The target is a bacterial acyl-CoA thioester hydrolase.

Target sequence: MNSRPMLVEKKIKVNAYDIDVMGIVSNIVYVRWFEDLRFLLLDQFWAYEDMLKLNQSPILSKTEIDYKRPLTILDNPVGELWISDLNKSRWTISIEIKSDGKLVCCGKQTGYFYDMNRKRPVPIPQELLQKYQNCLEESMV

Starting nanobody, numbered sequentially along the chain: DVQLQESGGGLVQAGGSLRLSCAASGSVDSLIAMGWWRQAPGKEREFVARIIGGSTITLADSVKGRFTISIDSAENTLALQMNRLKPEDTAVYYCFASASRIYWGQGTQVTVSS

The two are predicted to dock like this:
Amino acid sequence: MNSRPMLVEKKIKVNAYDIDVMGIVSNIVYVRWFEDLRFLLLDQFWAYEDMLKLNQSPILSKTEIDYKRPLTILDNPVGELWISDLNKSRWTISIEIKSDGKLVCCGKQTGYFYDMNRKRPVPIPQELLQKYQNCLEESMV
Amino acid sequence: DVQLQESGGGLVQAGGSLRLSCAASGSVDSLIAMGWWRQAPGKEREFVARIIGGSTITLADSVKGRFTISIDSAENTLALQMNRLKPEDTAVYYCFASASRIYWGQGTQVTVSS
Repeated sequence: MNSRPMLVEKKIKVNAYDIDVMGIVSNIVYVRWFEDLRFLLLDQFWAYEDMLKLNQSPILSKTEIDYKRPLTILDNPVGELWISDLNKSRWTISIEIKSDGKLVCCGKQTGYFYDMNRKRPVPIPQELLQKYQNCLEESMV
Repeated sequence: DVQLQESGGGLVQAGGSLRLSCAASGSVDSLIAMGWWRQAPGKEREFVARIIGGSTITLADSVKGRFTISIDSAENTLALQMNRLKPEDTAVYYCFASASRIYWGQGTQVTVSS
């Protein structure tokens, strides 16, 4: 069944500046890759221009990350991100980064939406709920 | 977990009306959508209607103008008012509710005789 709604995928380039003194990708770099994948999702489903029009933005509140295998400059990892839970007030995404078919890092990020003018949390936008629901229903046919 | 209990099905003559109900219980605060699918004998399940966020309604083209969907958010009870029923509306009607996954009821039979 479709267990990964709104999935996005990106080939990740490991750059020399991502590498720490031990010759492996620094732990903080993975958090940046999570952010890149989140923006890829937004670009596909809810463009930045639309967020500005509504004066609403997603806000990250929690990151959980498991580092499973190191990466080096020679690796060609692939990141995958999807919405793993969505309710009226909170979004949750799951991330997996793999290299050569092996899981090297996984994570989970949780957040909400924020009204930039009123400076207050707001419910998840109806457009996002609609797109998520559509993905759930597509797995049924 | 969410449990769904449908009611209101039955036998009705063409042109008649039925009102289906679906009561949701359990972890209902997490729900983002509720609605109905139906399955006629020998056919695949077919979308009927849904409400997203308690306010955004979508109806299948085959039932627009005849069916109305509503929700009593205080009791978490979904209703489907079916008017001007046709024999082709004969099916098992399944209530659904969505959160991280879709939850389903056991279904209620609607039979429309000529």

Every structure and outcome here was computed by a prediction model, and none was measured in a laboratory.

The first candidate carried I52V in the binder's CDR2, where I52 lay against L129, Q130 and Q133 on a target helix. Predicted binding under I52V was preserved. Valine kept that packing and showed a backbone hydrogen bond to target Q126, suggesting that a slightly shorter branched side chain could cover the same surface. The starting design remained the template, the best design so far on which each candidate was built.

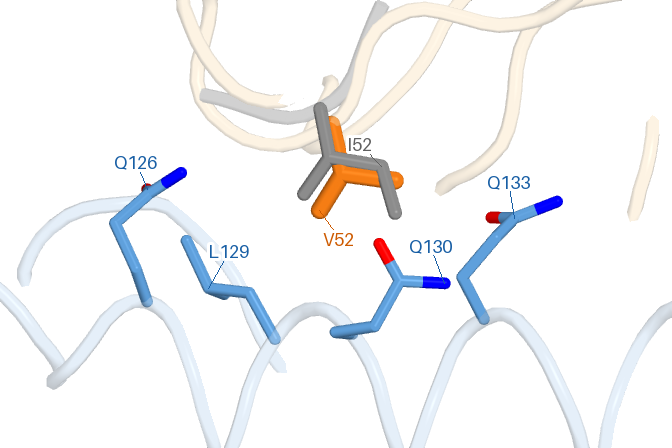
I52V beside target Q126, L129, Q130 and Q133, with the old side chain in gray, the new one in orange and target residues in blue. The close-ups each come from a single predicted structure, whose polar contacts are dashed; a bond that most other predictions lack is treated as absent in the text.

R50N changed a CDR2 arginine that rested on target E137 and formed a salt bridge with it. After R50N, the predicted affinity was much lower, and the model could not place the binder reliably. Asparagine has neither the reach nor the charge of arginine, so losing the salt bridge was the likely cause. The template kept R50.

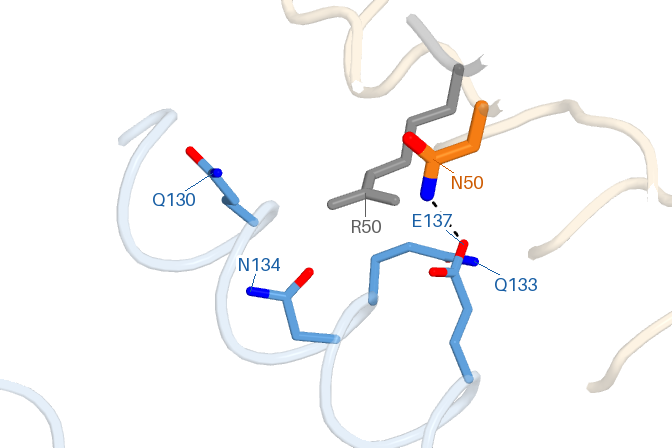
R50N with target Q130, Q133, N134 and E137.

S30Y/A33M altered CDR1, where S30 grazed target L86 and N87 and A33 sat against Q133. The pair rendered the binder far less sticky in the prediction, with no dependable pose. Both replacements added bulk and may have crowded the interface, although neither was tested alone. Both were dropped.

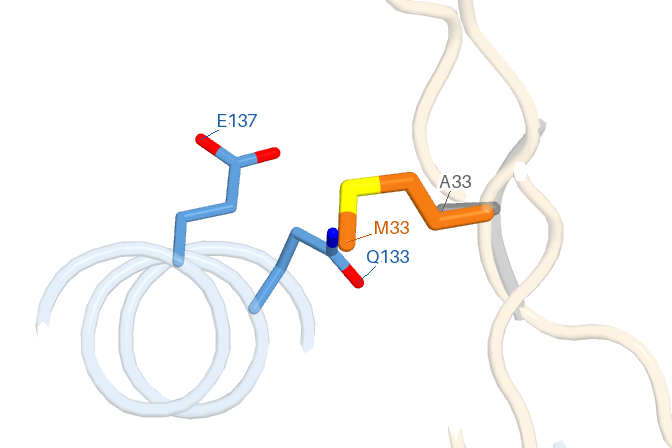
A33M laid onto the earlier design's pose, near target Q133 and E137.

S30D/I32V paired another change at the lightly engaged S30 with one at I32, which touched target N87, L129 and Y132. Predicted binding under these mutations was improved. D30 settled against the target loop at N87 and K88, making a backbone-to-backbone hydrogen bond with K88, while V32 kept L129 and Y132 and exchanged N87 for L86. Aspartate may suit the neighborhood of a lysine, and valine a hydrophobic patch, but the credit could not be divided. This candidate became the template.

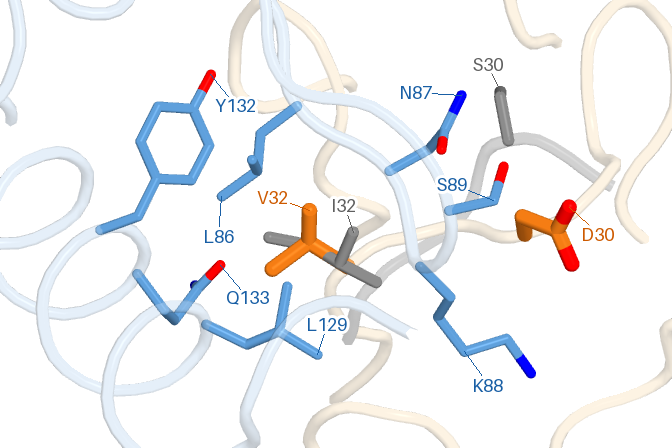
S30D/I32V with target L86, N87, K88, L129 and Y132.

A99L enlarged a CDR3 residue whose backbone was hydrogen bonded to target Y132. Afterward, the computed affinity was lower. Leucine retained that bond and reached target N87, but the binder's neighboring S100 lost its backbone hydrogen bond to D85. The larger side chain probably nudged the loop, costing more than its new contact was worth. Alanine stayed.

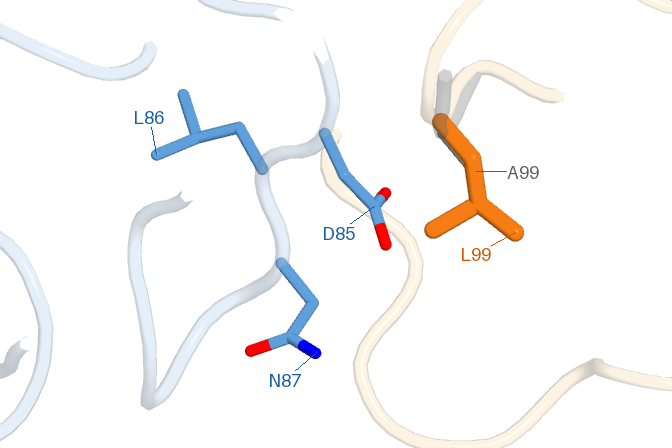
A99L beside target D85, L86 and N87.

D30A/S55D changed D30, which lay along target N87 and K88 with its backbone bond to K88, and S55 in CDR2, which only brushed Q126. The mutations left the binder much less sticky in the model, and its placement became uncertain. Alanine can still make backbone bonds, so the trouble may have been the missing aspartate side chain, the new charge at 55, or both. The template was unchanged.

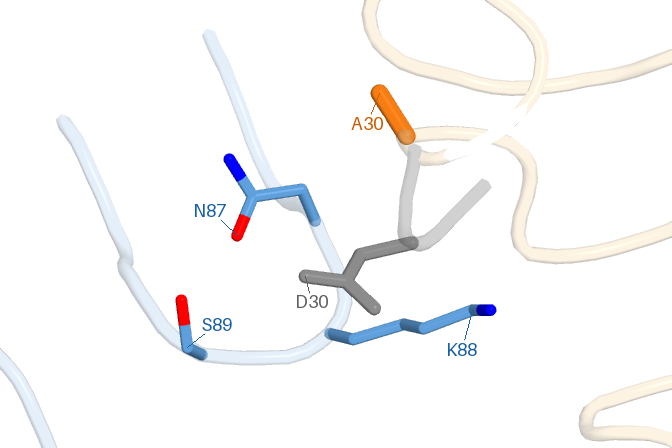
D30A near target N87, K88 and S89.

D30K/V32W reversed the charge next to target N87 and K88 and put a large ring where V32 met L86, L129 and Y132. Predicted binding was severely impaired, and no reliable complex emerged. Lysine could have been repelled by target K88, and tryptophan could have overfilled a space that accepted valine or isoleucine. Either might have sufficed, and neither was kept.

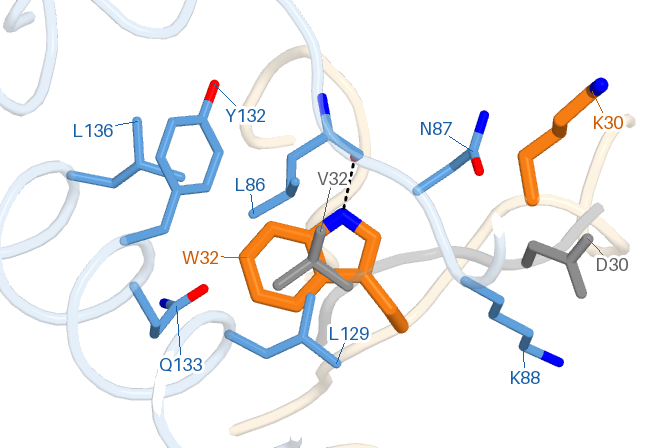
D30K/V32W among target L86, N87, K88, L129 and Y132.

I52V was next made on the template containing D30 and V32. Here I52 touched target L129, Q130 and Q133 and already had the backbone bond to Q126. After the mutation, the predicted affinity was higher. Valine made the same contacts, so these did not explain the gain. A mutation that had been neutral in one background helped in another, and V52 joined the template.

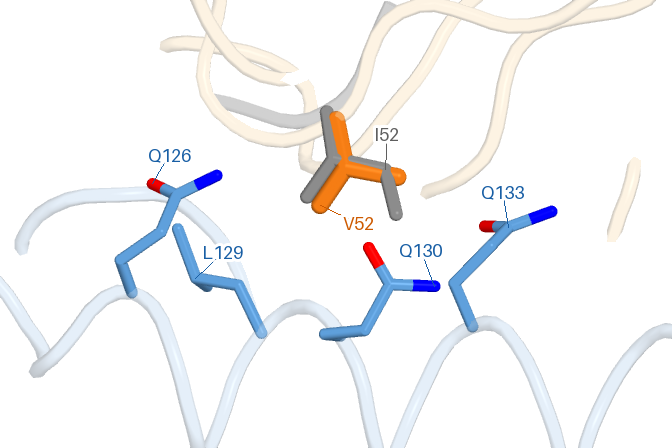
I52V against target Q126, L129, Q130 and Q133.

V52I/T56I restored isoleucine at the position facing target Q126, L129, Q130 and Q133, and replaced CDR2's T56, which was hydrogen bonded to Q126. This made the modelled binder far less sticky, without a trustworthy pose. The earlier template had docked well with I52 and differed from this candidate only at 56, which pointed to T56I. Isoleucine is branched like threonine but lacks the hydroxyl that probably served Q126. The template retained V52 and T56.

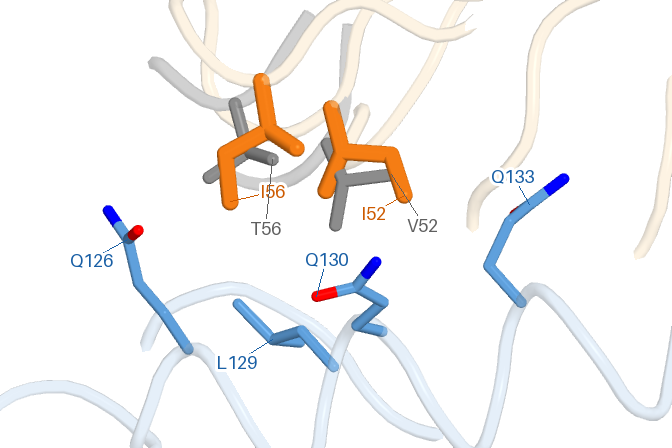
V52I/T56I with target Q126, L129, Q130 and Q133.

F96L replaced a phenylalanine at the base of CDR3 that had only glancing contact with target Q133 and E137. Computed binding under F96L was greatly impaired, and the model found no convincing arrangement. Such light contacts did not account for the loss, though the ring may have supported the binder's own binding surface. F96 was kept.

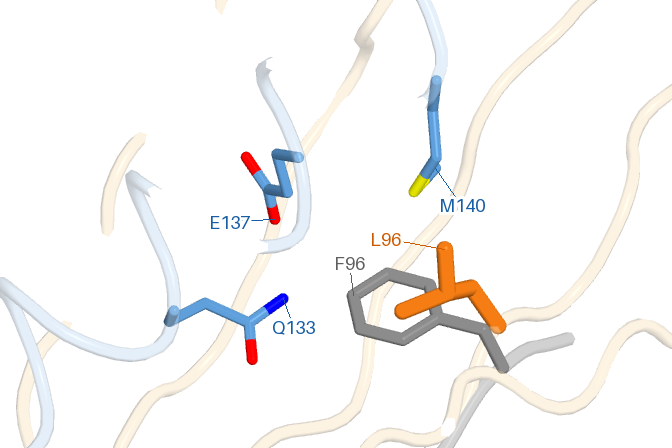
F96L near target Q133, E137 and M140.

G53Y added a side chain in CDR2, where glycine just skirted target K88, Q126 and L129. After G53Y, the expected affinity was far lower, with no credible pose. Glycine allows close approach and backbone angles that other residues resist, and tyrosine may have denied the loop either. The mutation was discarded.

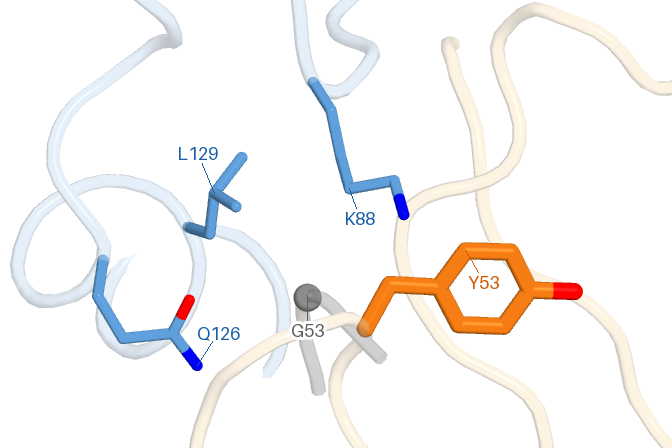
G53Y laid onto the earlier design's pose, near target K88, Q126 and L129.

G53F/S100Y placed rings at that same glycine and at CDR3's S100, which leaned on target D85 and made backbone hydrogen bonds to D85 and Y132. The pair rendered the binder much less sticky in the prediction, and its position was unresolved. Given the result with tyrosine, phenylalanine at 53 could have been enough, so little could be concluded about S100Y. The template stood.

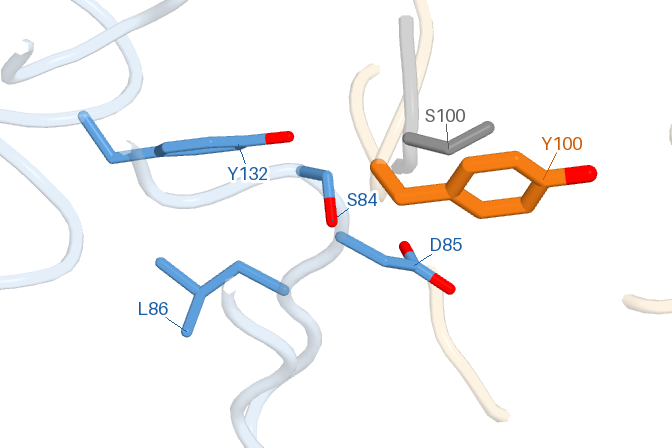
S100Y laid onto the earlier design's pose, beside target S84, D85, L86 and Y132.

I102K changed a CDR3 isoleucine nestled against target L136, E137 and M140. Predicted binding was sharply impaired, and the binder had no reliable placement. Although E137 might seem a natural partner for lysine, it was already paired with the binder's R50, and L136 and M140 presumably needed a hydrophobic neighbor. I102 remained.

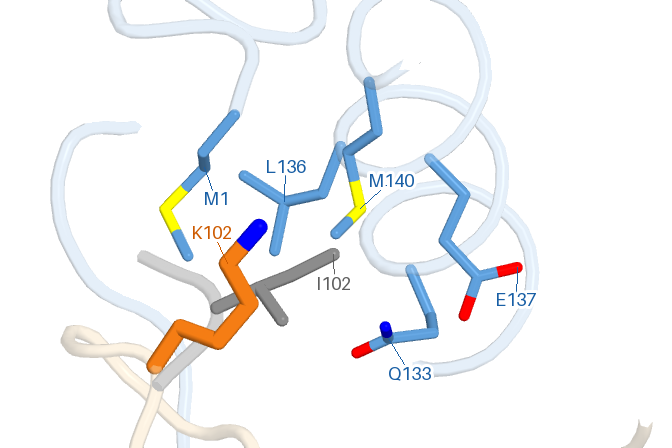
I102K with target Q133, L136, E137 and M140.

L31F altered a CDR1 leucine that scarcely reached target K88. After L31F, the predicted affinity was much higher. Phenylalanine had just as little contact with K88, but the binder's D29 gained a backbone hydrogen bond to that lysine, while framework W37 lost its packing on E137. The benefit therefore seemed indirect, perhaps because the ring held CDR1 in a shape that better matched the target loop. F31 was carried into the template.

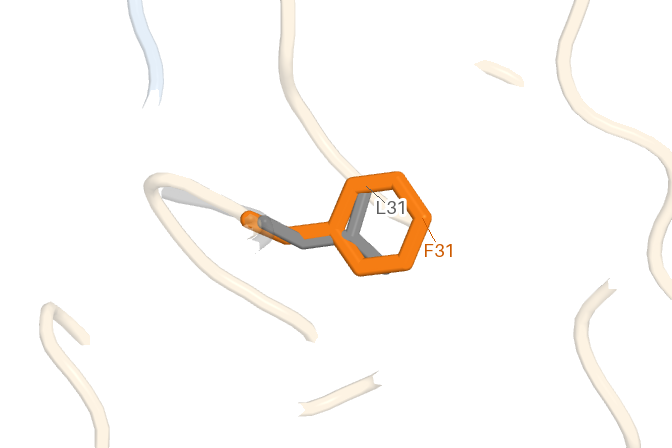
L31F, with no target residue close enough to be drawn.

F31Y/V52Y added a hydroxyl to the ring near target K88 and replaced the valine that lay on L129, Q130 and Q133 and bonded to Q126 through its backbone. The mutations made the binder far less sticky in the model, leaving no dependable pose. Tyrosine could well have been too large for position 52, but a contribution from F31Y could not be excluded. Neither was adopted.

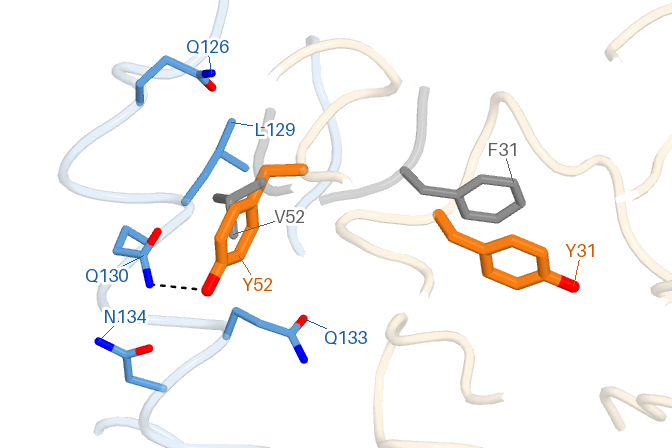
F31Y/V52Y, with target Q126, L129, Q130 and Q133.

S98H/R101Y changed CDR3, where S98 was hydrogen bonded to target Q133 and R101 grazed L136. Computed binding under the pair was heavily impaired, and the docking was uncertain. Histidine may have been too bulky to reproduce serine's bond, although the change at 101 might also have disturbed the loop. The template stayed as it was.

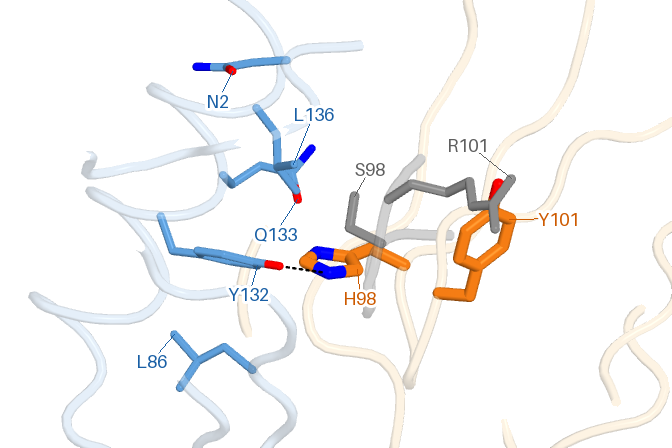
S98H/R101Y near target L86, Y132, Q133 and L136.

V52R put a long, charged side chain where valine met target Q126, L129, Q130 and Q133. After V52R, the predicted affinity was far lower, and no pose could be trusted. With valine and isoleucine both accepted, this site appeared to need a compact hydrophobic residue that could fit against the helix. V52 was retained.

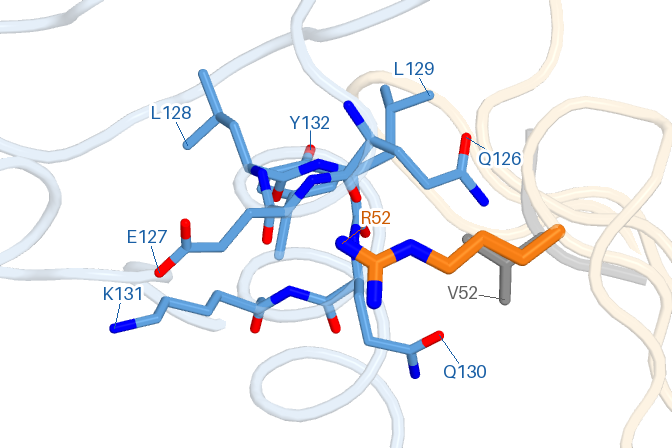
V52R laid onto the earlier design's pose, along the target stretch from Q126 to Y132.

The best design overall carried S30D/L31F/I32V/I52V. It had a confidently modelled interface and was predicted to bind far better than the starting nanobody.

Final sequence: DVQLQESGGGLVQAGGSLRLSCAASGSVDDFVAMGWWRQAPGKEREFVARIVGGSTITLADSVKGRFTISIDSAENTLALQMNRLKPEDTAVYYCFASASRIYWGQGTQVTVSS

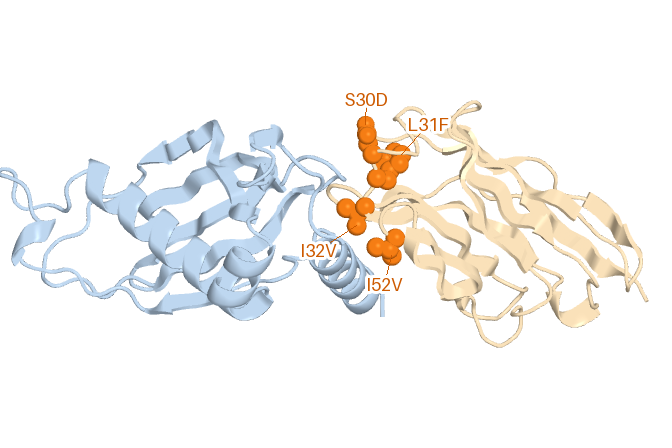
The whole final complex, with the target in pale blue, the binder in pale orange and the side chains that differ from the start as orange spheres.

For this target, the predictions favored compact hydrophobic side chains along the helical surface from Q126 to M140. Binder V32 covered L86, L129 and Y132, A33 met Q133, and V52 lay on L129, Q130 and Q133. Farther along, I102 covered L136, E137 and M140, with framework W37 and W104 also resting on M140. The polar groups on this surface were best served by arginine at 50 for E137, threonine at 56 for Q126 and, more tentatively, serine at 98 for Q133.

Beside the helix, the favored contacts ran largely through backbone: binder D29 and D30 bonded to target K88, A99 to Y132 and S100 to D85. Aspartate at 30, phenylalanine at 31 and 96, and glycine at 53 were the preferred residues, even though those at 31, 53 and 96 had little direct contact with the target.

The predictions argued against added bulk at 53 or 99, a long charged residue at 52 or 102, and the loss of R50, F96 or the hydroxyl at 56. Large residues at 30, 32, 33, 98 and 100 also appeared in poorly predicted binders, but only alongside other mutations, so those warnings were less certain.